Side-chain swaps in a minibinder against a DUF3828 domain-containing protein

The target is a DUF3828 domain-containing protein from Gammaproteobacteria.

Target sequence: MRFLYAMSLWLSAFAATAGESPVSTVQTFYAWAIAPEHADGDVAQVRHLLGRELFAALEAQRAYEAACARRVPADVKPHMLDQSPFFLWPDQPTAMVSTIAQVKGDTARVRARLAVDSLQWTDTVVLGRQDDRWVILDIAWREGTLTRRLAEFAAQRCTP

Starting binder sequence: NEEDIDESYYTEINVPGLTFKIYYGPEIVIRATPEQLEKYSREELLQILEDNKELMGENYDAVVDFLIEVLDAQ

Predicted starting complex, target first:
Amino acid sequence: MRFLYAMSLWLSAFAATAGESPVSTVQTFYAWAIAPEHADGDVAQVRHLLGRELFAALEAQRAYEAACARRVPADVKPHMLDQSPFFLWPDQPTAMVSTIAQVKGDTARVRARLAVDSLQWTDTVVLGRQDDRWVILDIAWREGTLTRRLAEFAAQRCTP
Amino acid sequence: NEEDIDESYYTEINVPGLTFKIYYGPEIVIRATPEQLEKYSREELLQILEDNKELMGENYDAVVDFLIEVLDAQ
């Protein structure tokens, strides 16, 4: 009994270490990202789910929008994203229905089926390992990707 | 043989009521319970694989052949 208990504790610790997977990262991320209070793209709470470059790009986008907001009169809408950065407009999912993941070495692609009411579509999450964890490197939509969108947006001026 | 599984090379499928992994090595290994597989028709399972053919790449045909073999053995 005491030996089996010690074996169970080691198996629990191993399962916790191995429990961080491409799918678990994607599930955790979308559970967070779908919530309406997170539509402004403040990724501080999910930094551990994001690759270093993607996190930096999202932080840069927020700084860019804040700087642009300071450059316009209070009654003028600044140059900014009008929706969550994580989805291709007009997608506003309320659920993730299913995932299909392909894992090869230190890279992974996860096809996440997202839904609102009866409408469903698939976005592809690209992951890699950084600091011994699976993190999101990019999201590919039916058109374009998150990293390309952020790069293209940041190249524009604050007006219109 | 579970000892031959390359745990770093796999497909994982999570759909309502069914979770299973397909590991690629010298032999294809599928880990799911028989009850989970029975929740879907043969046509539904094959359609799930076909819808994700590009993702599986070169492994697609082997996975399809294995699934058919498993289903035909029932």

Every structure and outcome here comes from prediction, with no affinity measured.

The first mutant is N52T, in the binder's second helix, where N52 has no lasting contact with the target. Predicted binding is unchanged. The binder shifts, T52 settles against target I100 and binder F66 meets target F3, but these additions bring no clear benefit and the starting design remains the current lead.

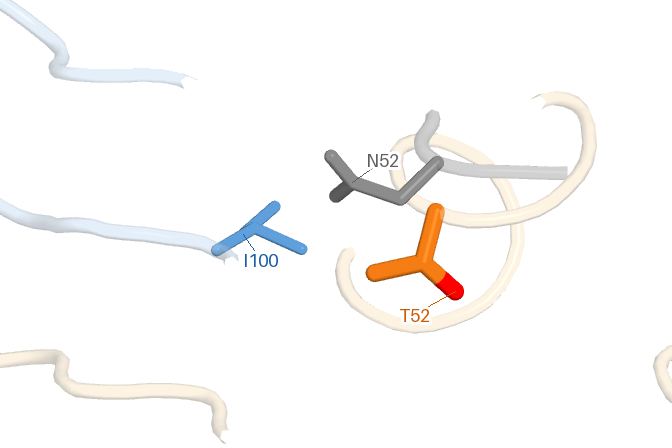
N52T near target I100, with the old binder overlaid on the new pose, the old side chain gray, the new one orange and target residues blue. The close-ups each come from a single predicted structure, whose polar contacts are dashed; the text follows the consensus of the predictions, so the two can differ.

E12D shortens a side chain on the binder's first strand, where E12 rests on target V23 and makes a backbone hydrogen bond with target A101. The predicted effect is positive, and this becomes the current lead. D12 keeps both interactions and the negative charge, while binder L55 gains contact with target A101. So little changes locally that the contacts do not really explain the gain.

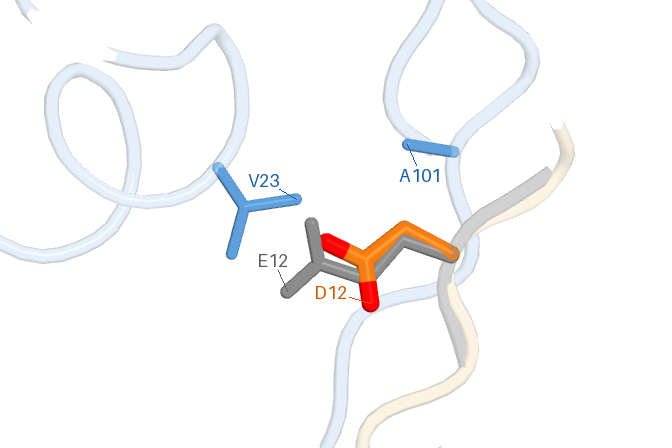
E12D with target V23 and A101, the old binder overlaid on the new pose.

L55E puts a charge in the second helix, where the leucine lies against target I100, A101, Q102 and R111. This mutant is expected to be a weaker binder. E55 still touches I100 and forms a salt bridge with R111, but it leaves A101 and Q102, and binder N52 loses its hydrogen bond to R111. In this pose, the ion pair probably cannot repay the lost packing and hydrogen bond.

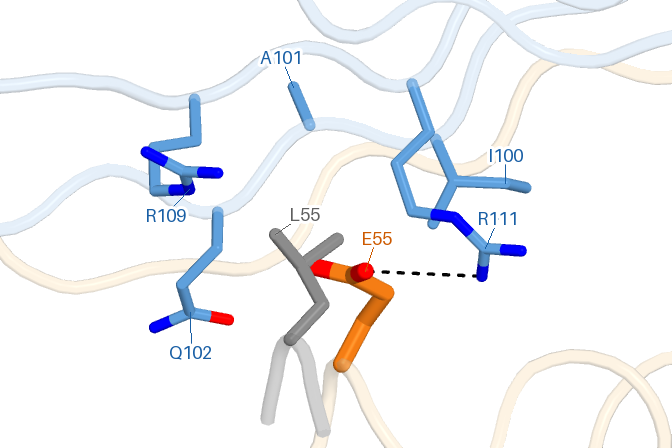
L55E with target I100, A101, Q102, R109 and R111.

I30T and V70I come together. I30, on the binder's third strand, only grazes target L4 and M7, and V70, in the third helix, has no persistent target contact. Predicted binding is sharply reduced. Neither new residue engages the target much, yet the binder moves, T11 loses its hydrogen bond to target Q102, and L55 leaves target A101 and Q102. The swaps may disturb the binder's own packing, though their effects cannot be separated.

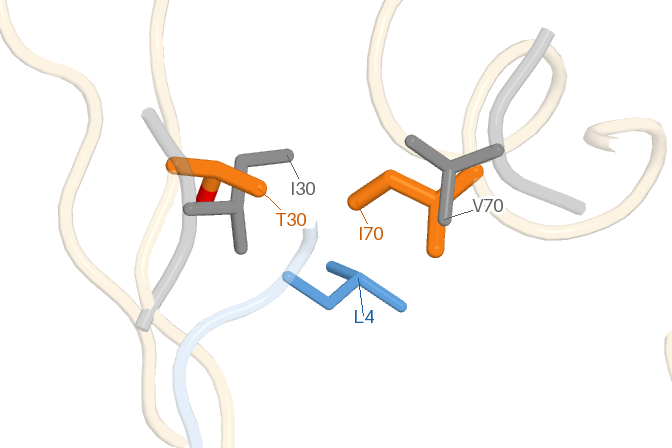
I30T and V70I, with target L4.

N52V and L55K both alter the second helix. In the current lead, N52 touches target I100 and hydrogen-bonds to R111, while L55 covers the same two residues along with A101 and Q102. The pair is computed to be strongly unfavorable. Neither replacement holds on to the target, the pose changes, and binder I13 also loses I100. Valine cannot make the side-chain hydrogen bond and lysine brings positive charge toward an arginine, so either could contribute.

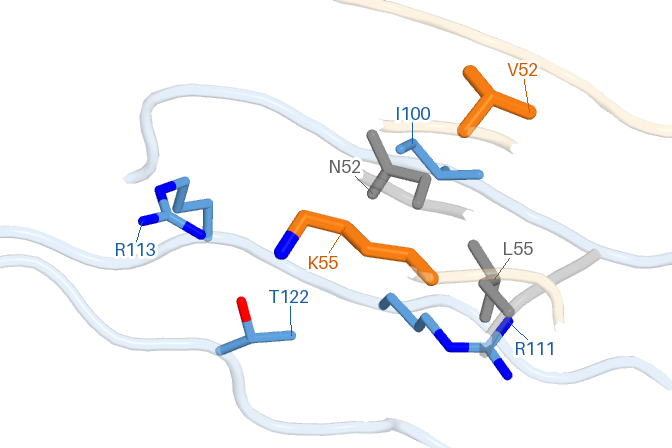
L55K and N52V with target I100, R111, R113 and T122, the old binder overlaid on the new pose.

T33N and D65E change a binder loop and the third helix, at positions with no regular target contact. Predicted binding is improved, and both swaps enter the current lead. The new residues make no stable contact either, but the binder repositions. L55 gains target S98 and R113 and a backbone hydrogen bond to R111, while N52 gives up target I100 and R111. The benefit seems indirect, perhaps from better seating of the second helix, and belongs to the pair.

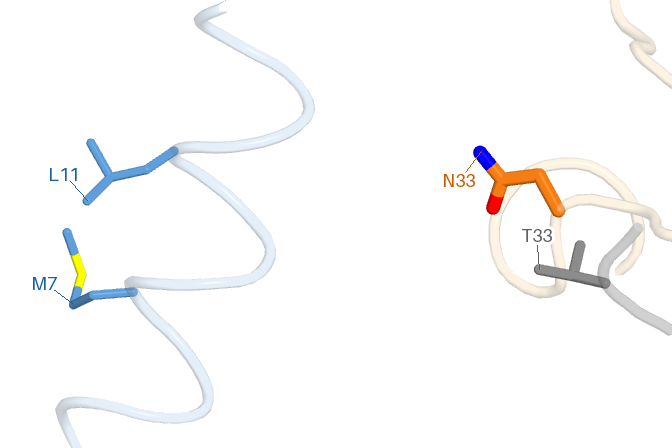
T33N with target M7 and L11.

N14D acidifies a first-strand residue that hydrogen-bonds to target T99, backbone to backbone. The predicted effect is negative. That bond survives, so the contacts offer no explanation. One possibility is that a carboxylate is costly to shield from water beside the paired strands.

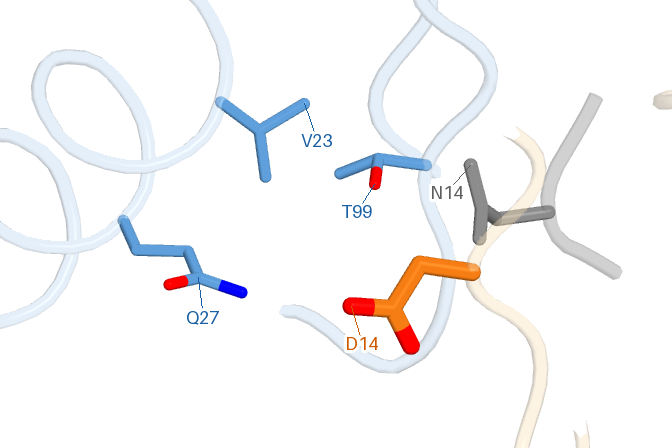
N14D with target V23, Q27 and T99.

R31F places an aromatic ring on the third strand, where the arginine has no settled target partner. Predicted binding stays about level, and the swap is set aside. F31 reaches target L9, binder P34 meets target W10 and binder E58 hydrogen-bonds to target Q102, but L55 loses target R113. The gains and the loss may offset each other.

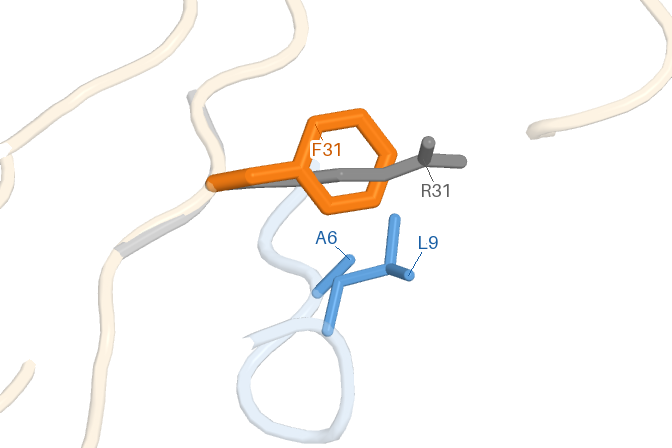
R31F with target A6 and L9, the old binder overlaid on the new pose.

The next mutant combines S8E, Y9L and E58S. Binder S8 makes a backbone hydrogen bond with target G105, Y9 leans on target K104, and E58 sits in a loop with no sustained target contact. This is expected to be a much weaker binder. E8 trades the G105 bond for contact with target V103, L9 leaves K104, and binder Y10 loses both its packing and its backbone bond to V103. This end of the strand pairing comes undone, which likely accounts for the decline, although no single swap can be blamed.

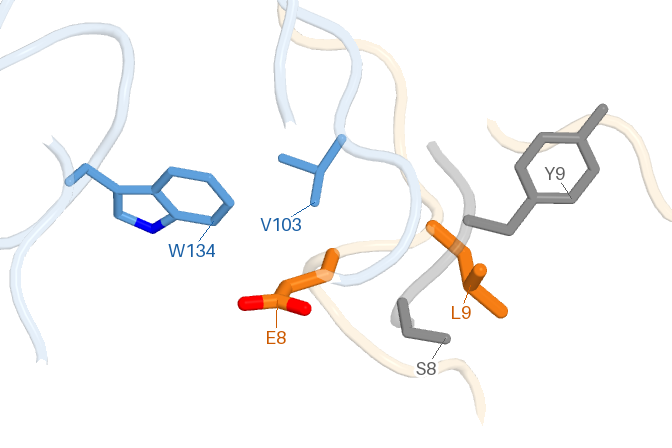
S8E and Y9L with target V103 and W134, the old binder overlaid on the new pose.

S8D is paired with E54D. Binder S8 holds its backbone bond to target G105, and E54, in the second helix, just brushes target R113. The computed effect is neutral, leaving the current lead in place. D8 preserves the bond, D54 forms a salt bridge with R113, and the shifted binder adds contacts with the target's N-terminal segment. An acid is evidently tolerated at position 8, while the new salt bridge brings no net gain.

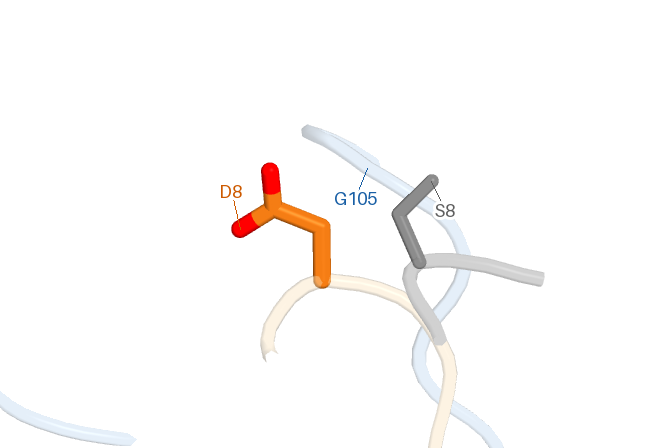
S8D with target G105.

Y9L and E58S return, now with T11W. Y9 rests on target K104, E58 has no firm target contact, and T11 lightly skims target I100, A101 and Q102. The predicted effect is strongly negative. No reliable pose emerges, so new contacts cannot be read. Tryptophan may crowd the paired strands, but the two swaps shared with the earlier triple mutant are also suspects.

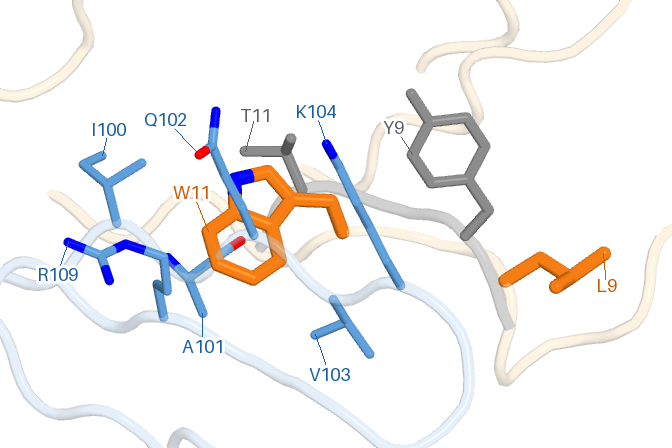
T11W and Y9L with target I100, A101, Q102, V103, K104 and R109, the mutant overlaid on the earlier design's pose.

L55E is tried again in the current lead, where L55 now touches target S98, I100, R111, R113 and T122 and has a backbone hydrogen bond to R111. This time predicted binding is essentially unchanged, and leucine stays. E55 keeps I100 and the backbone bond, hydrogen-bonds to S98 and forms a salt bridge with R113. The repositioned helix apparently gives glutamate enough polar partners to compensate, showing how a swap's cost can depend on the pose.

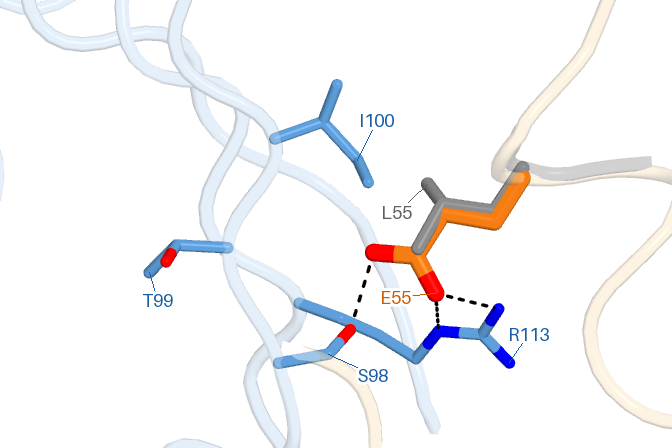
L55E with target S98, T99, I100 and R113, the old binder overlaid on the new pose.

D12E and E65D restore two starting residues, alongside V29K on the third strand. D12 contacts target V23 and the A101 backbone, while V29 and E65 have no steady partners on the target. The predicted effect is negligible, and none is kept. E12 retains the same contacts, and K29 and D65 stay unengaged. Undoing two accepted swaps at no evident cost suggests that neither is essential here, unless V29K compensates.

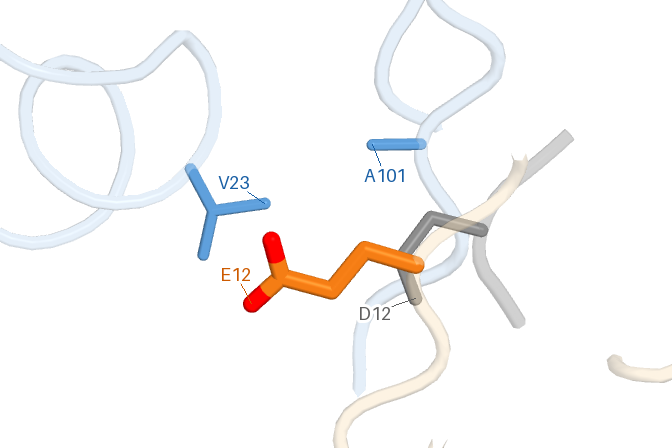
D12E with target V23 and A101.

D12E next appears with R31F and N52D. Beforehand, D12 contacts target V23 and A101, R31 has no stable target contact, and N52 hydrogen-bonds to target S98. This mutant is expected to be a stronger binder and becomes the current lead. D52 keeps the S98 bond and adds a salt bridge with target R113, which L55 no longer touches. E12 extends to target F14, F31 meets target A6, and binder T19 gains target W10. The salt bridge is an attractive explanation, since R31F alone and D12E in another combination were neutral, but N52D is never tested by itself.

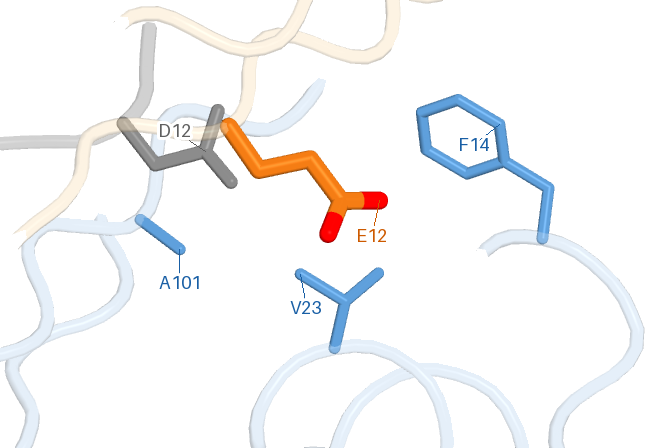
D12E with target F14, V23 and A101.

E69Q removes a charge from the third helix, where E69 only brushes target F3. Predicted binding is unaffected, and the swap is dropped. Q69 makes the same glancing contact, so charge probably matters little at this fringe of the interface.

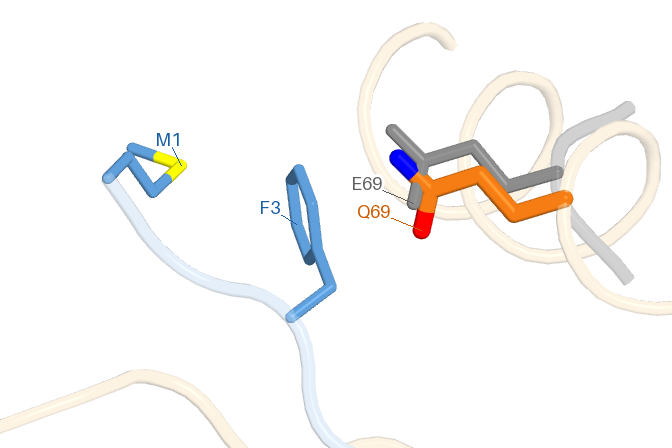
E69Q with target M1 and F3.

N14Q and D52Q introduce glutamines on the first strand and second helix. N14 pairs with the backbone of target T99, and D52 has its hydrogen bond to target S98 and salt bridge with R113. Together they are computed to be highly unfavorable. The T99 and S98 bonds remain, but the salt bridge disappears. That fits a useful role for the acid at 52, although position 14 has already proved sensitive and may share the blame.

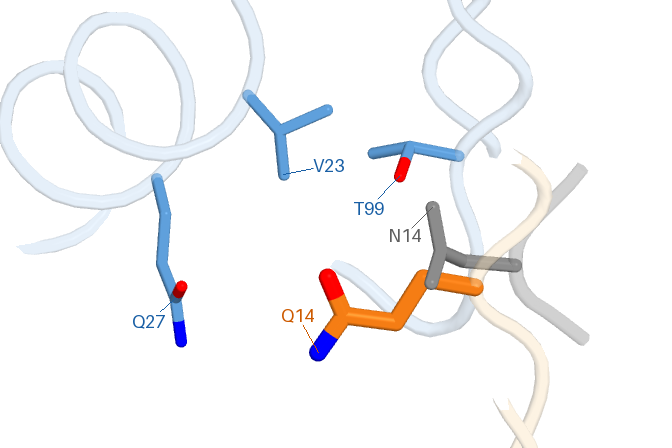
N14Q with target V23, Q27 and T99.

V29M comes with E54Q. V29 has no consistent target contact, and E54 now grazes target R111. Predicted binding holds steady, and neither is retained. M29 reaches target L4, while Q54 remains marginal. As with R31F alone, extra hydrophobic contact with the target's N-terminal segment seems to earn little.

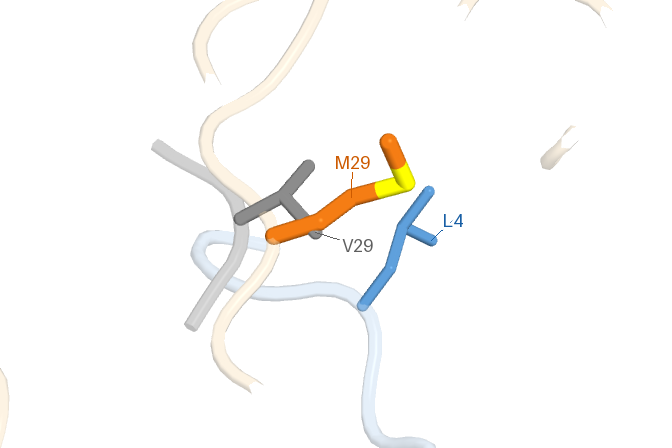
V29M with target L4.

D51E, E54L and E65R alter the second and third helices. D51 and E54 make only glancing contact with target R113 and R111, respectively, and E65 rests on target F3. The computed outcome is much the same, so the current lead stands. E51 and L54 stay peripheral, R65 leaves F3, and binder T19 and N33 lose target W10. These outlying contacts appear dispensable.

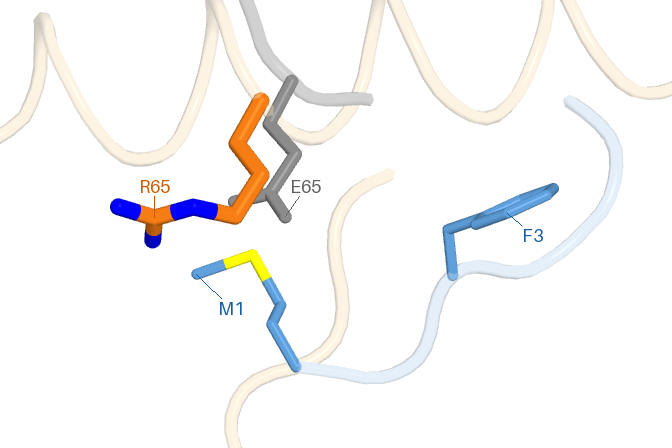
E65R with target M1 and F3.

The best design overall is the lead formed by D12E, R31F and N52D. With position 12 back at glutamate, it differs from the start by R31F, T33N, N52D and D65E. Its predicted binding is greatly improved, and its interface is modelled with confidence.

Final binder sequence: NEEDIDESYYTEINVPGLTFKIYYGPEIVIFANPEQLEKYSREELLQILEDDKELMGENYDAVVEFLIEVLDAQ

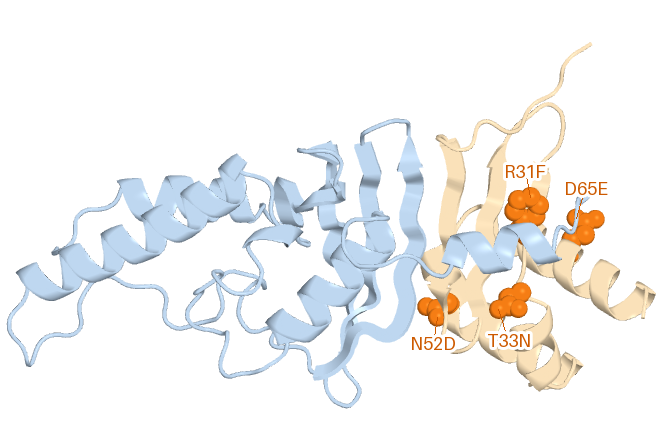
The final complex, with the target pale blue, the binder pale orange and side chains that differ from the start as orange spheres.

The predictions favor a binder whose first strand pairs with the target, with backbone bonds from binder positions 8, 10, 12 and 14 to target G105, V103, A101 and T99. They support keeping Y9 and Y10 against target K104 and V103, the small T11 and hydrophobic I13 against I100, and asparagine at 14. Either acid serves at 12. On the second helix, they favor aspartate at 52, beside target S98 and R113, and leucine at 55 over target I100 and R111, with glutamate tolerated there in only one of the two settings tried.

The changes to avoid, by these predictions, are aspartate at 14, combinations that loosen the strand pairing or strip the contacts of positions 52 and 55, and the I30T and V70I pair. Added contact with the target's N-terminal segment, or charge changes at the binder's periphery, is expected to offer little by itself.